Designing a minibinder against a PfkB-family kinase

The target is a carbohydrate kinase PfkB domain-containing protein from Chloroflexota, possibly one domain of a longer chain. Its sequence is: MVTSPDFLAIGHVTKDLLSGGGYVVGGTATYAALTAHGLGLSVAVLTSAPPDLDLSHLMRGIDLHVVPSPVATTFENIYEGQRRYQFVHSTASPLRASYLPPAWRQASVVLLGPLVDELGLDWLGAFPAALVGVTPQGWMRQWNSNGRVMSKPWLDAERILSSVDVLVFSEEDVGGDQTLIQRYTEMARIAVVTRGRAGARVFWEGSARDFPAFRAREVDPTGAGDVFAAAFLVRLKETGVLYQAATFANCTASFAIEGSGTASIPSRQQVEERLRCGELYE

The site consists of a target strand, its flanking loops and a nearby helical stretch. The binder has 87 residues and starts as: MKIELVSYKEFKKYEDYEIVAVGPSYKNGEKKVYLIVVNEEKEEFRIIEMDEEEYEEFKKKYPDRPLYNEELLEKYSDFFGEIYSLI

At the outset, the binder's second strand lies against target Pro51, Val66 and Pro68, while its third helix reaches target Ser98 and Tyr99. Every structure and effect described here is computed rather than measured. Each mutant is made from, and compared with, the best design so far, called the reference.

Y26I makes predicted binding far weaker. Binder Tyr26, on the second strand, hydrogen-bonds to the backbone of target Leu53 and Leu55 and rests against Leu55, Ser56, Leu64 and Val66. With isoleucine, the binder cannot be placed reliably. The shorter, branched side chain probably cannot replace the ring and its hydroxyl. The starting design remains the reference.

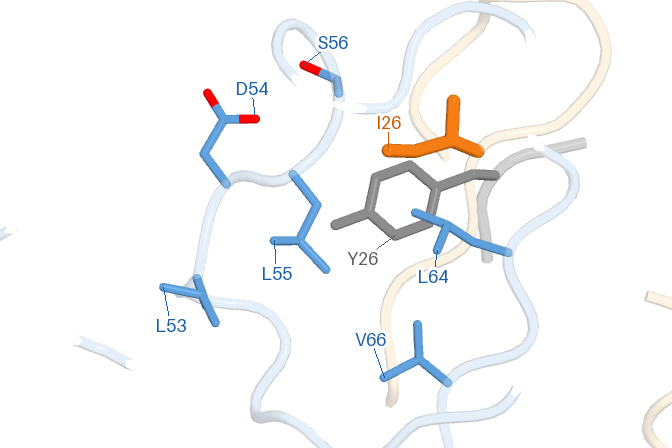
Y26I is shown near target Leu53, Leu55, Leu64 and Val66, with the old side chain gray, the new one orange and target residues blue. Here and below, any dashes link polar atoms that lie close in one sampled model; some don't hold up in repeat predictions, and the text doesn't count them.

Once Y26H, I36Q and Y68E are made, the predicted interaction is severely undermined. Besides changing Tyr26, this removes the binder loop tyrosine lying along target Pro68, Ser69 and Pro70, whereas binder Ile36 only grazes Pro68. No trustworthy arrangement emerges, and either lost tyrosine could be responsible. The mutant is dropped.

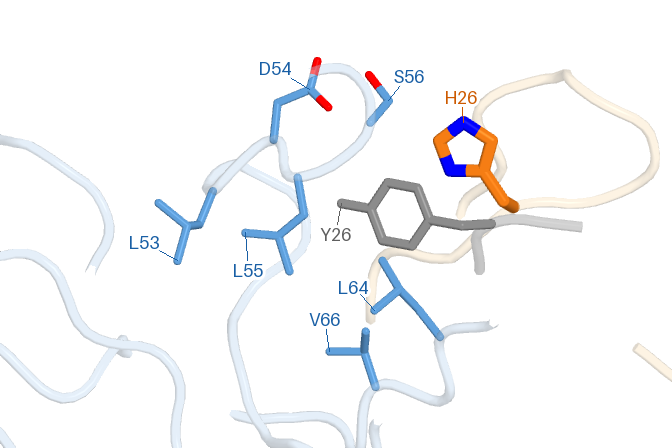
Y26H is shown with the mutant laid onto the earlier pose, beside target Leu55, Ser56, Leu64 and Val66.

If V22R, K31R and I36V are introduced, the predicted verdict is a large impairment. In the reference, binder Val22 touches target Pro51, and binder Lys31, on the third strand, hydrogen-bonds to that proline's backbone. Arginine may be too bulky at position 22, but the mutant's placement is too uncertain to tell. None of the three is kept.

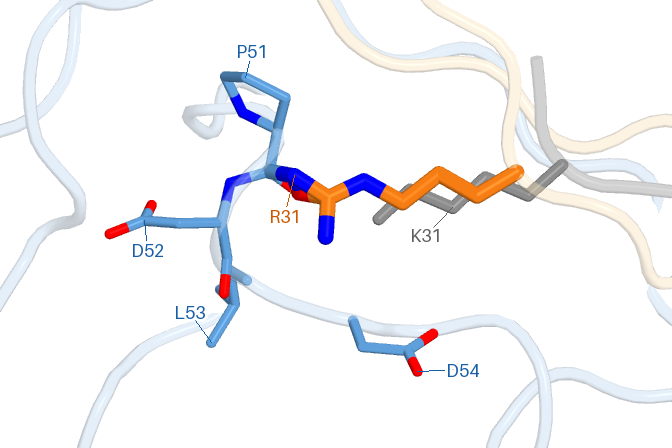
K31R is shown with target Pro51 through Asp54.

Note on K31E: predicted binding goes down sharply. The hydrogen bond to target Pro51 gives way to a negative charge near target Asp54, and binder Val33 and Tyr55 also lose their hold on Pro51. Repulsion from this acidic loop is a likely cause. Lys31 stays.

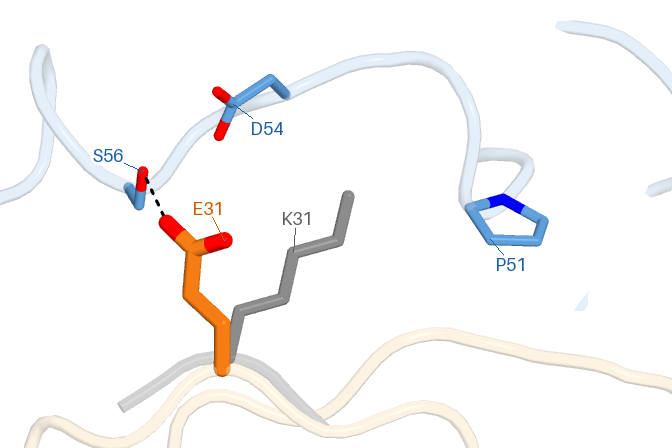
K31E is shown with target Pro51, Asp54 and Ser56.

S77G makes predicted binding stronger. Binder Ser77, in the third helix, touches target Tyr99 and makes a backbone hydrogen bond to Ser98, while glycine hardly meets either. However, binder Asp78 now bonds to target Ser98, and binder Phe80 reaches target Val67. Binder Tyr84 leaves target Val67 and Tyr99 for neighbors including Leu64 and Pro101. The gain may therefore come from the helix settling differently. This mutant becomes the reference.

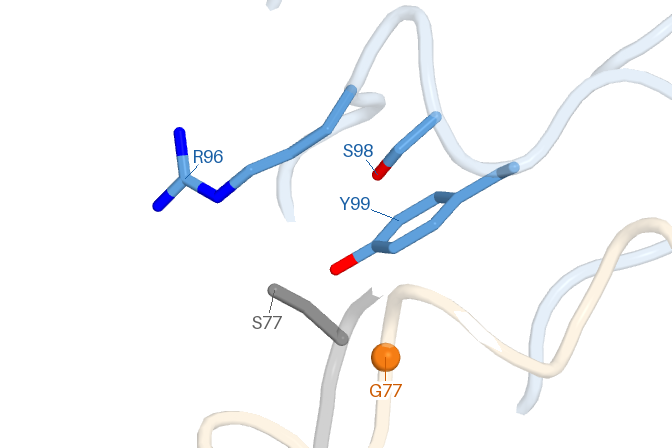
S77G is shown with target Arg96, Ser98 and Tyr99.

Once K31W, Y68I and Y84Q are made, the modelled interaction is greatly weakened. The binder moves to another surface, with Trp31 near target Asp165 and Arg189, Ile68 on target Arg209, and Gln84 by target Tyr243 and Gln244. Giving up contacts around target Pro51, Pro68 and His65 together probably leaves too little to hold the original site. The reference stands.

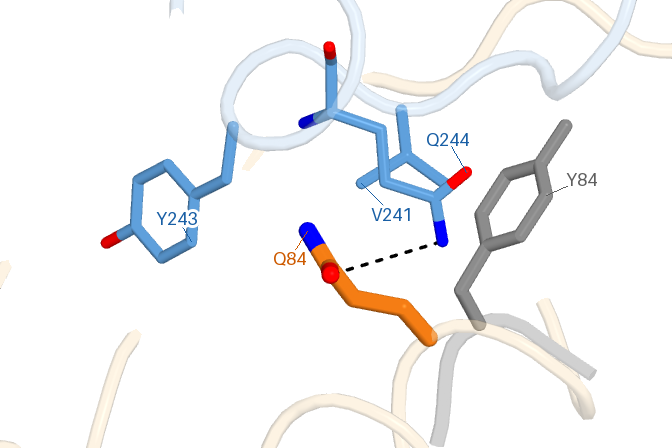
Y84Q is shown with the old binder laid onto the new pose, near target Val241, Tyr243 and Gln244.

If G23A, Y26H and K31L are introduced, the expected result is severe impairment. Binder His26 still touches target Ser56 and Leu64 but lacks tyrosine's bonds to the loop backbone. Binder Leu31 cannot hydrogen-bond to target Pro51, and Ala23 only brushes target Val66. New contacts from binder Gly81 and Ile87 apparently do not make up for the looser grip on the loop, and the mutations are discarded.

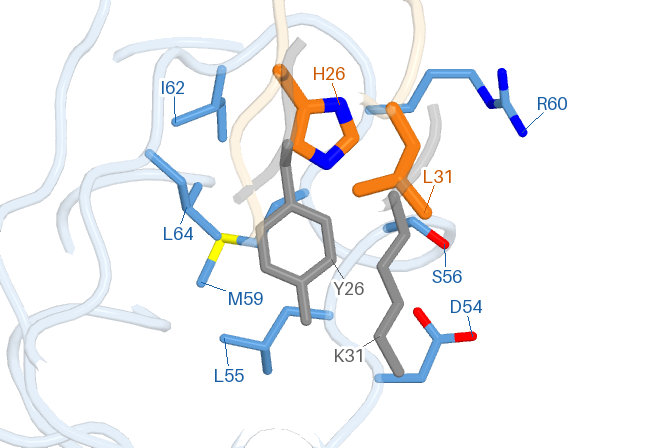
Y26H and K31L are shown with target Asp54, Leu55, Ser56 and Leu64.

Note on A21G, P24A and Y84F: predicted binding goes up. Unlike proline, alanine has a backbone NH to offer, and binder Ala24 now bonds backbone to backbone with target Val66, as binder Tyr26 does with target Leu64. Binder Gly21 largely releases target Pro68, while Phe84 gives up tyrosine's hydrogen bonds and lies on target His65, Val67 and Pro101. Binder Lys31 gains a salt bridge to target Asp54, and binder Tyr55 a hydrogen bond to target Asp52. Strand pairing is an attractive explanation, though no mutation is tested alone. All three enter the reference.

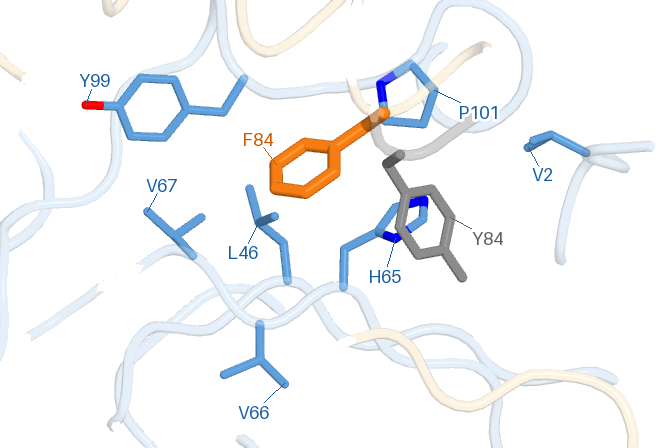
Y84F is shown with target His65, Val67, Tyr99 and Pro101.

V33I makes predicted binding essentially no different. Both side chains reach target Pro51 from the binder's third strand, so the extra carbon seems to add little. Val33 is retained.

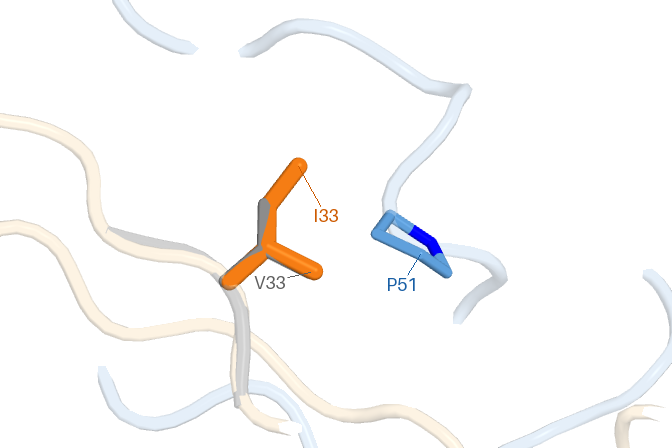
V33I is shown with target Pro51.

Once A24G, Y68M and F84Q are made, the computed interaction is badly undermined. Binder Gly24 keeps the backbone bond to target Val66 but no longer nestles against it. Binder Met68 loses target Pro68 and a hydrogen bond to Ser93, and binder Gln84 bonds to target His65 but leaves Val67. Each gives up nonpolar contact, which plausibly adds up to the loss. The reference is unchanged.

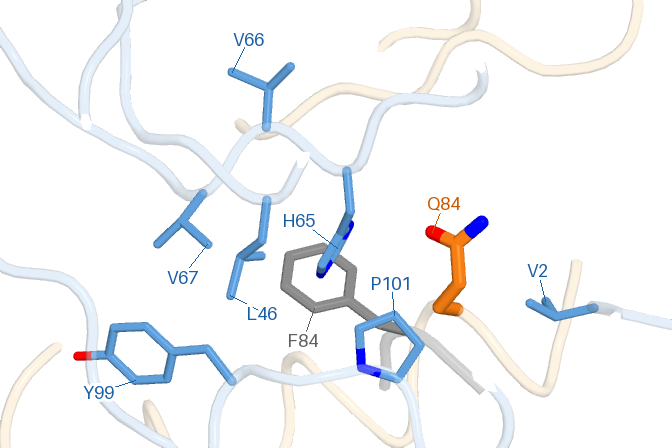
F84Q is shown with target His65, Val67 and Pro101.

If K31N, E52K and D78P are introduced, the prediction is little or no change. Binder Asn31 loses lysine's links to target Pro51 and Asp54, but Lys52, in the binder's second helix, turns a repulsion with Asp54 into a salt bridge. Likewise, binder Pro78 loses the bond to target Ser98 while the backbone of Gly77 picks one up. These exchanges may cancel. The mutant is not carried forward.

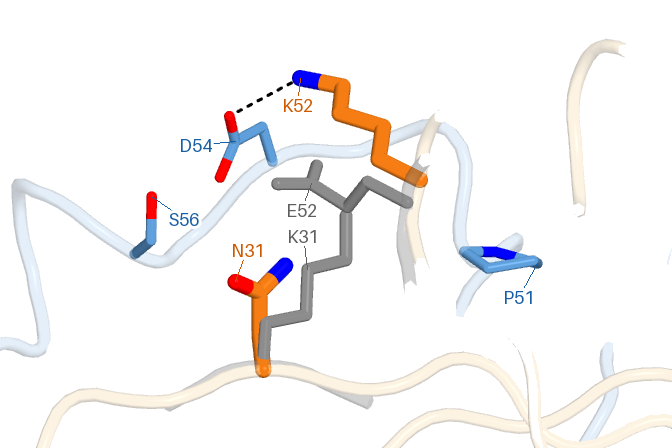
K31N and E52K are shown with target Pro51, Asp54 and Ser56.

Note on Y26F, E52D, Y68K and I87V: predicted binding goes down. Binder Phe26 preserves the ring contacts and strand pairing but has no hydroxyl for the backbone of target Leu55. Binder Lys68 holds only target Pro70, Asp52 and Val87 of the binder make little contact, and the bonds to target Asp52 and Asp54 disappear. The surviving ring may explain why this loss is milder than in the mutants with isoleucine or histidine at position 26. All four mutations are dropped.

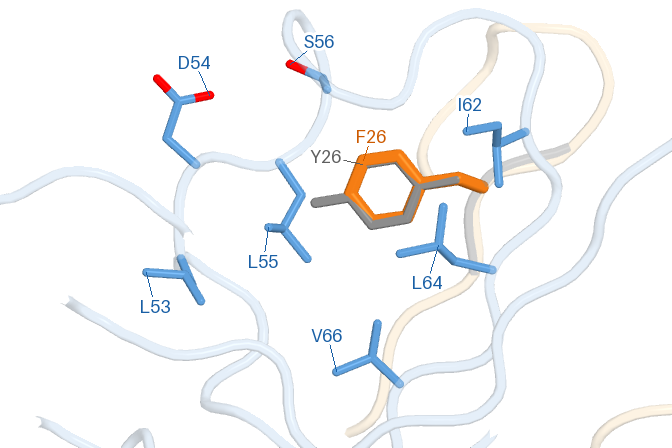
Y26F is shown with target Leu55, Ser56, Leu64 and Val66.

V33I, G77S and F80L together leave predicted binding about the same. Binder Ile33 again touches target Pro51. Binder Leu80 keeps target Tyr99 but loses Val67 and Pro68, while the restored Ser77 regains target Ser98 and Tyr99 as binder Asp78 lets go of Ser98. Glycine's earlier advantage may thus depend on its neighbors. The reference is kept.

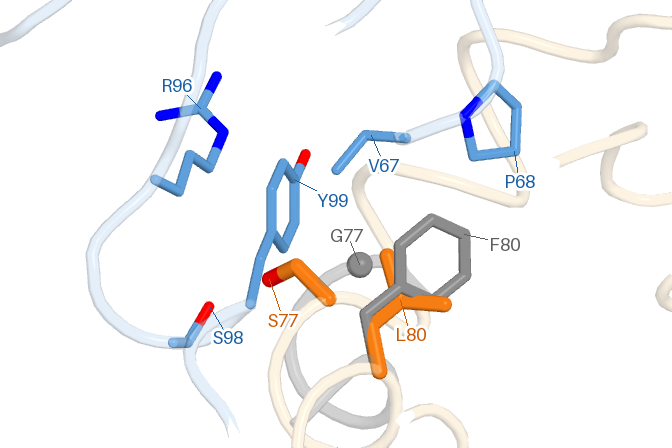
F80L and G77S are shown with target Val67, Pro68, Ser98 and Tyr99.

Once G21R, Y55F, L73A and F80W are made, the predicted interaction is much weaker. Binder Arg21 gains a bond to the backbone of target Pro68, but Phe55 cannot bond to target Asp52, Ala73 loses leucine's faint contacts, and Trp80 retains only target Tyr99. The salt bridge from binder Lys31 also breaks. The two larger residues may push the binder off the acidic loop, though the effects cannot be separated. None is adopted.

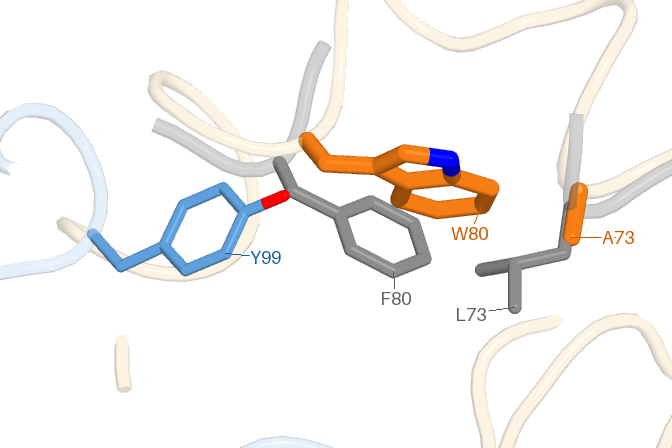
F80W and L73A are shown with the old binder laid onto the new pose, near target Tyr99.

If G23A, G29N, L73V and E74K are introduced, the predicted verdict is improvement. Binder Ala23 sets a methyl against target Pro68, which glycine only skims. Asn29, in a binder loop, makes a new bond to the backbone of target Gly61, and binder Ser25 gains one to target His65. Binder positions 73 and 74 make little contact before or after, so the gain plausibly arises along the strand and loop. G23A also appears in an earlier, much poorer mutant, which shows why grouped mutations are hard to judge singly. All four join the reference.

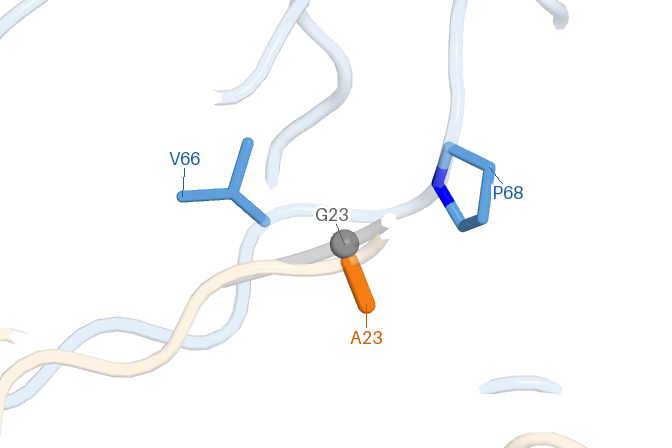
G23A is shown with target Val66 and Pro68.

Note on K31I, V73Y and G81S: predicted binding falls steeply. The binder relocates, placing Ile31 against target Arg189, Trp204 and Glu205, while binder Tyr73 and Ser81 find no lasting partner. Losing lysine's hold on target Pro51 and Asp54 may contribute, as may adding a side chain where binder Gly81 bonds backbone to backbone with target Ser98. The mutant is set aside.

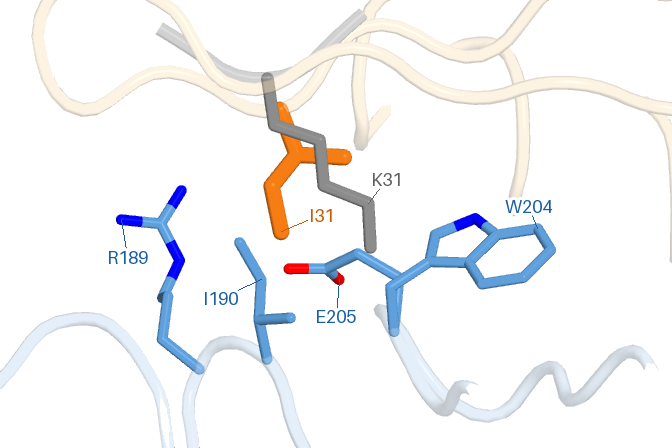
K31I is shown with the old binder laid onto the new pose, near target Arg189, Trp204 and Glu205.

The best design overall carries A21G, G23A, P24A, G29N, L73V, E74K, S77G and Y84F. Its interface is modelled with confidence, and it is predicted to bind far better than the start. Its sequence is: MKIELVSYKEFKKYEDYEIVGVAASYKNNEKKVYLIVVNEEKEEFRIIEMDEEEYEEFKKKYPDRPLYNEELVKKYGDFFGEIFSLI

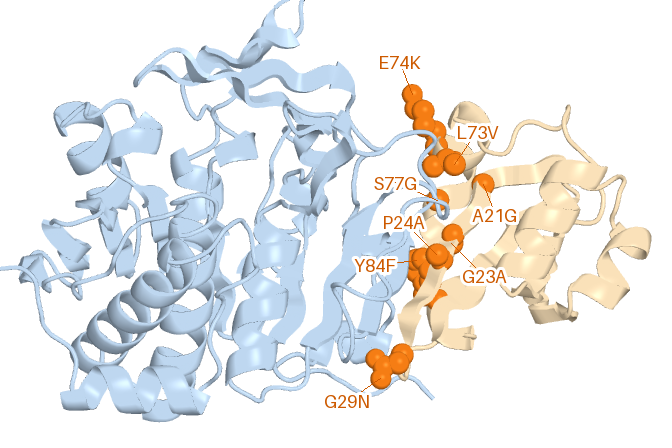
The final complex is shown with the target pale blue, the binder pale orange and side chains that differ from the start as orange spheres.

Against this target, the predictions favor a binder strand that pairs with target Leu64 and Val66, with small residues at binder positions 21, 23 and 24 and tyrosine at 26, offering both a ring and a hydroxyl. They favor a positive charge near target Asp54, from binder Lys31 or perhaps Lys52, along with binder Tyr55 facing target Asp52 and valine or isoleucine at 33 against target Pro51.

Elsewhere, they favor binder Tyr68 along target Pro68 to Pro70, Phe84 on target His65, Val67 and Pro101, and phenylalanine or leucine at 80 against target Tyr99. Glycines at binder positions 77 and 81 and asparagine at 29 also suit the modelled interface, though most of these preferences rest on grouped mutations. The clearest things to avoid are losing the tyrosine at binder position 26 and placing an acid at 31. Stripping several aromatic contacts at once is also predicted to be costly.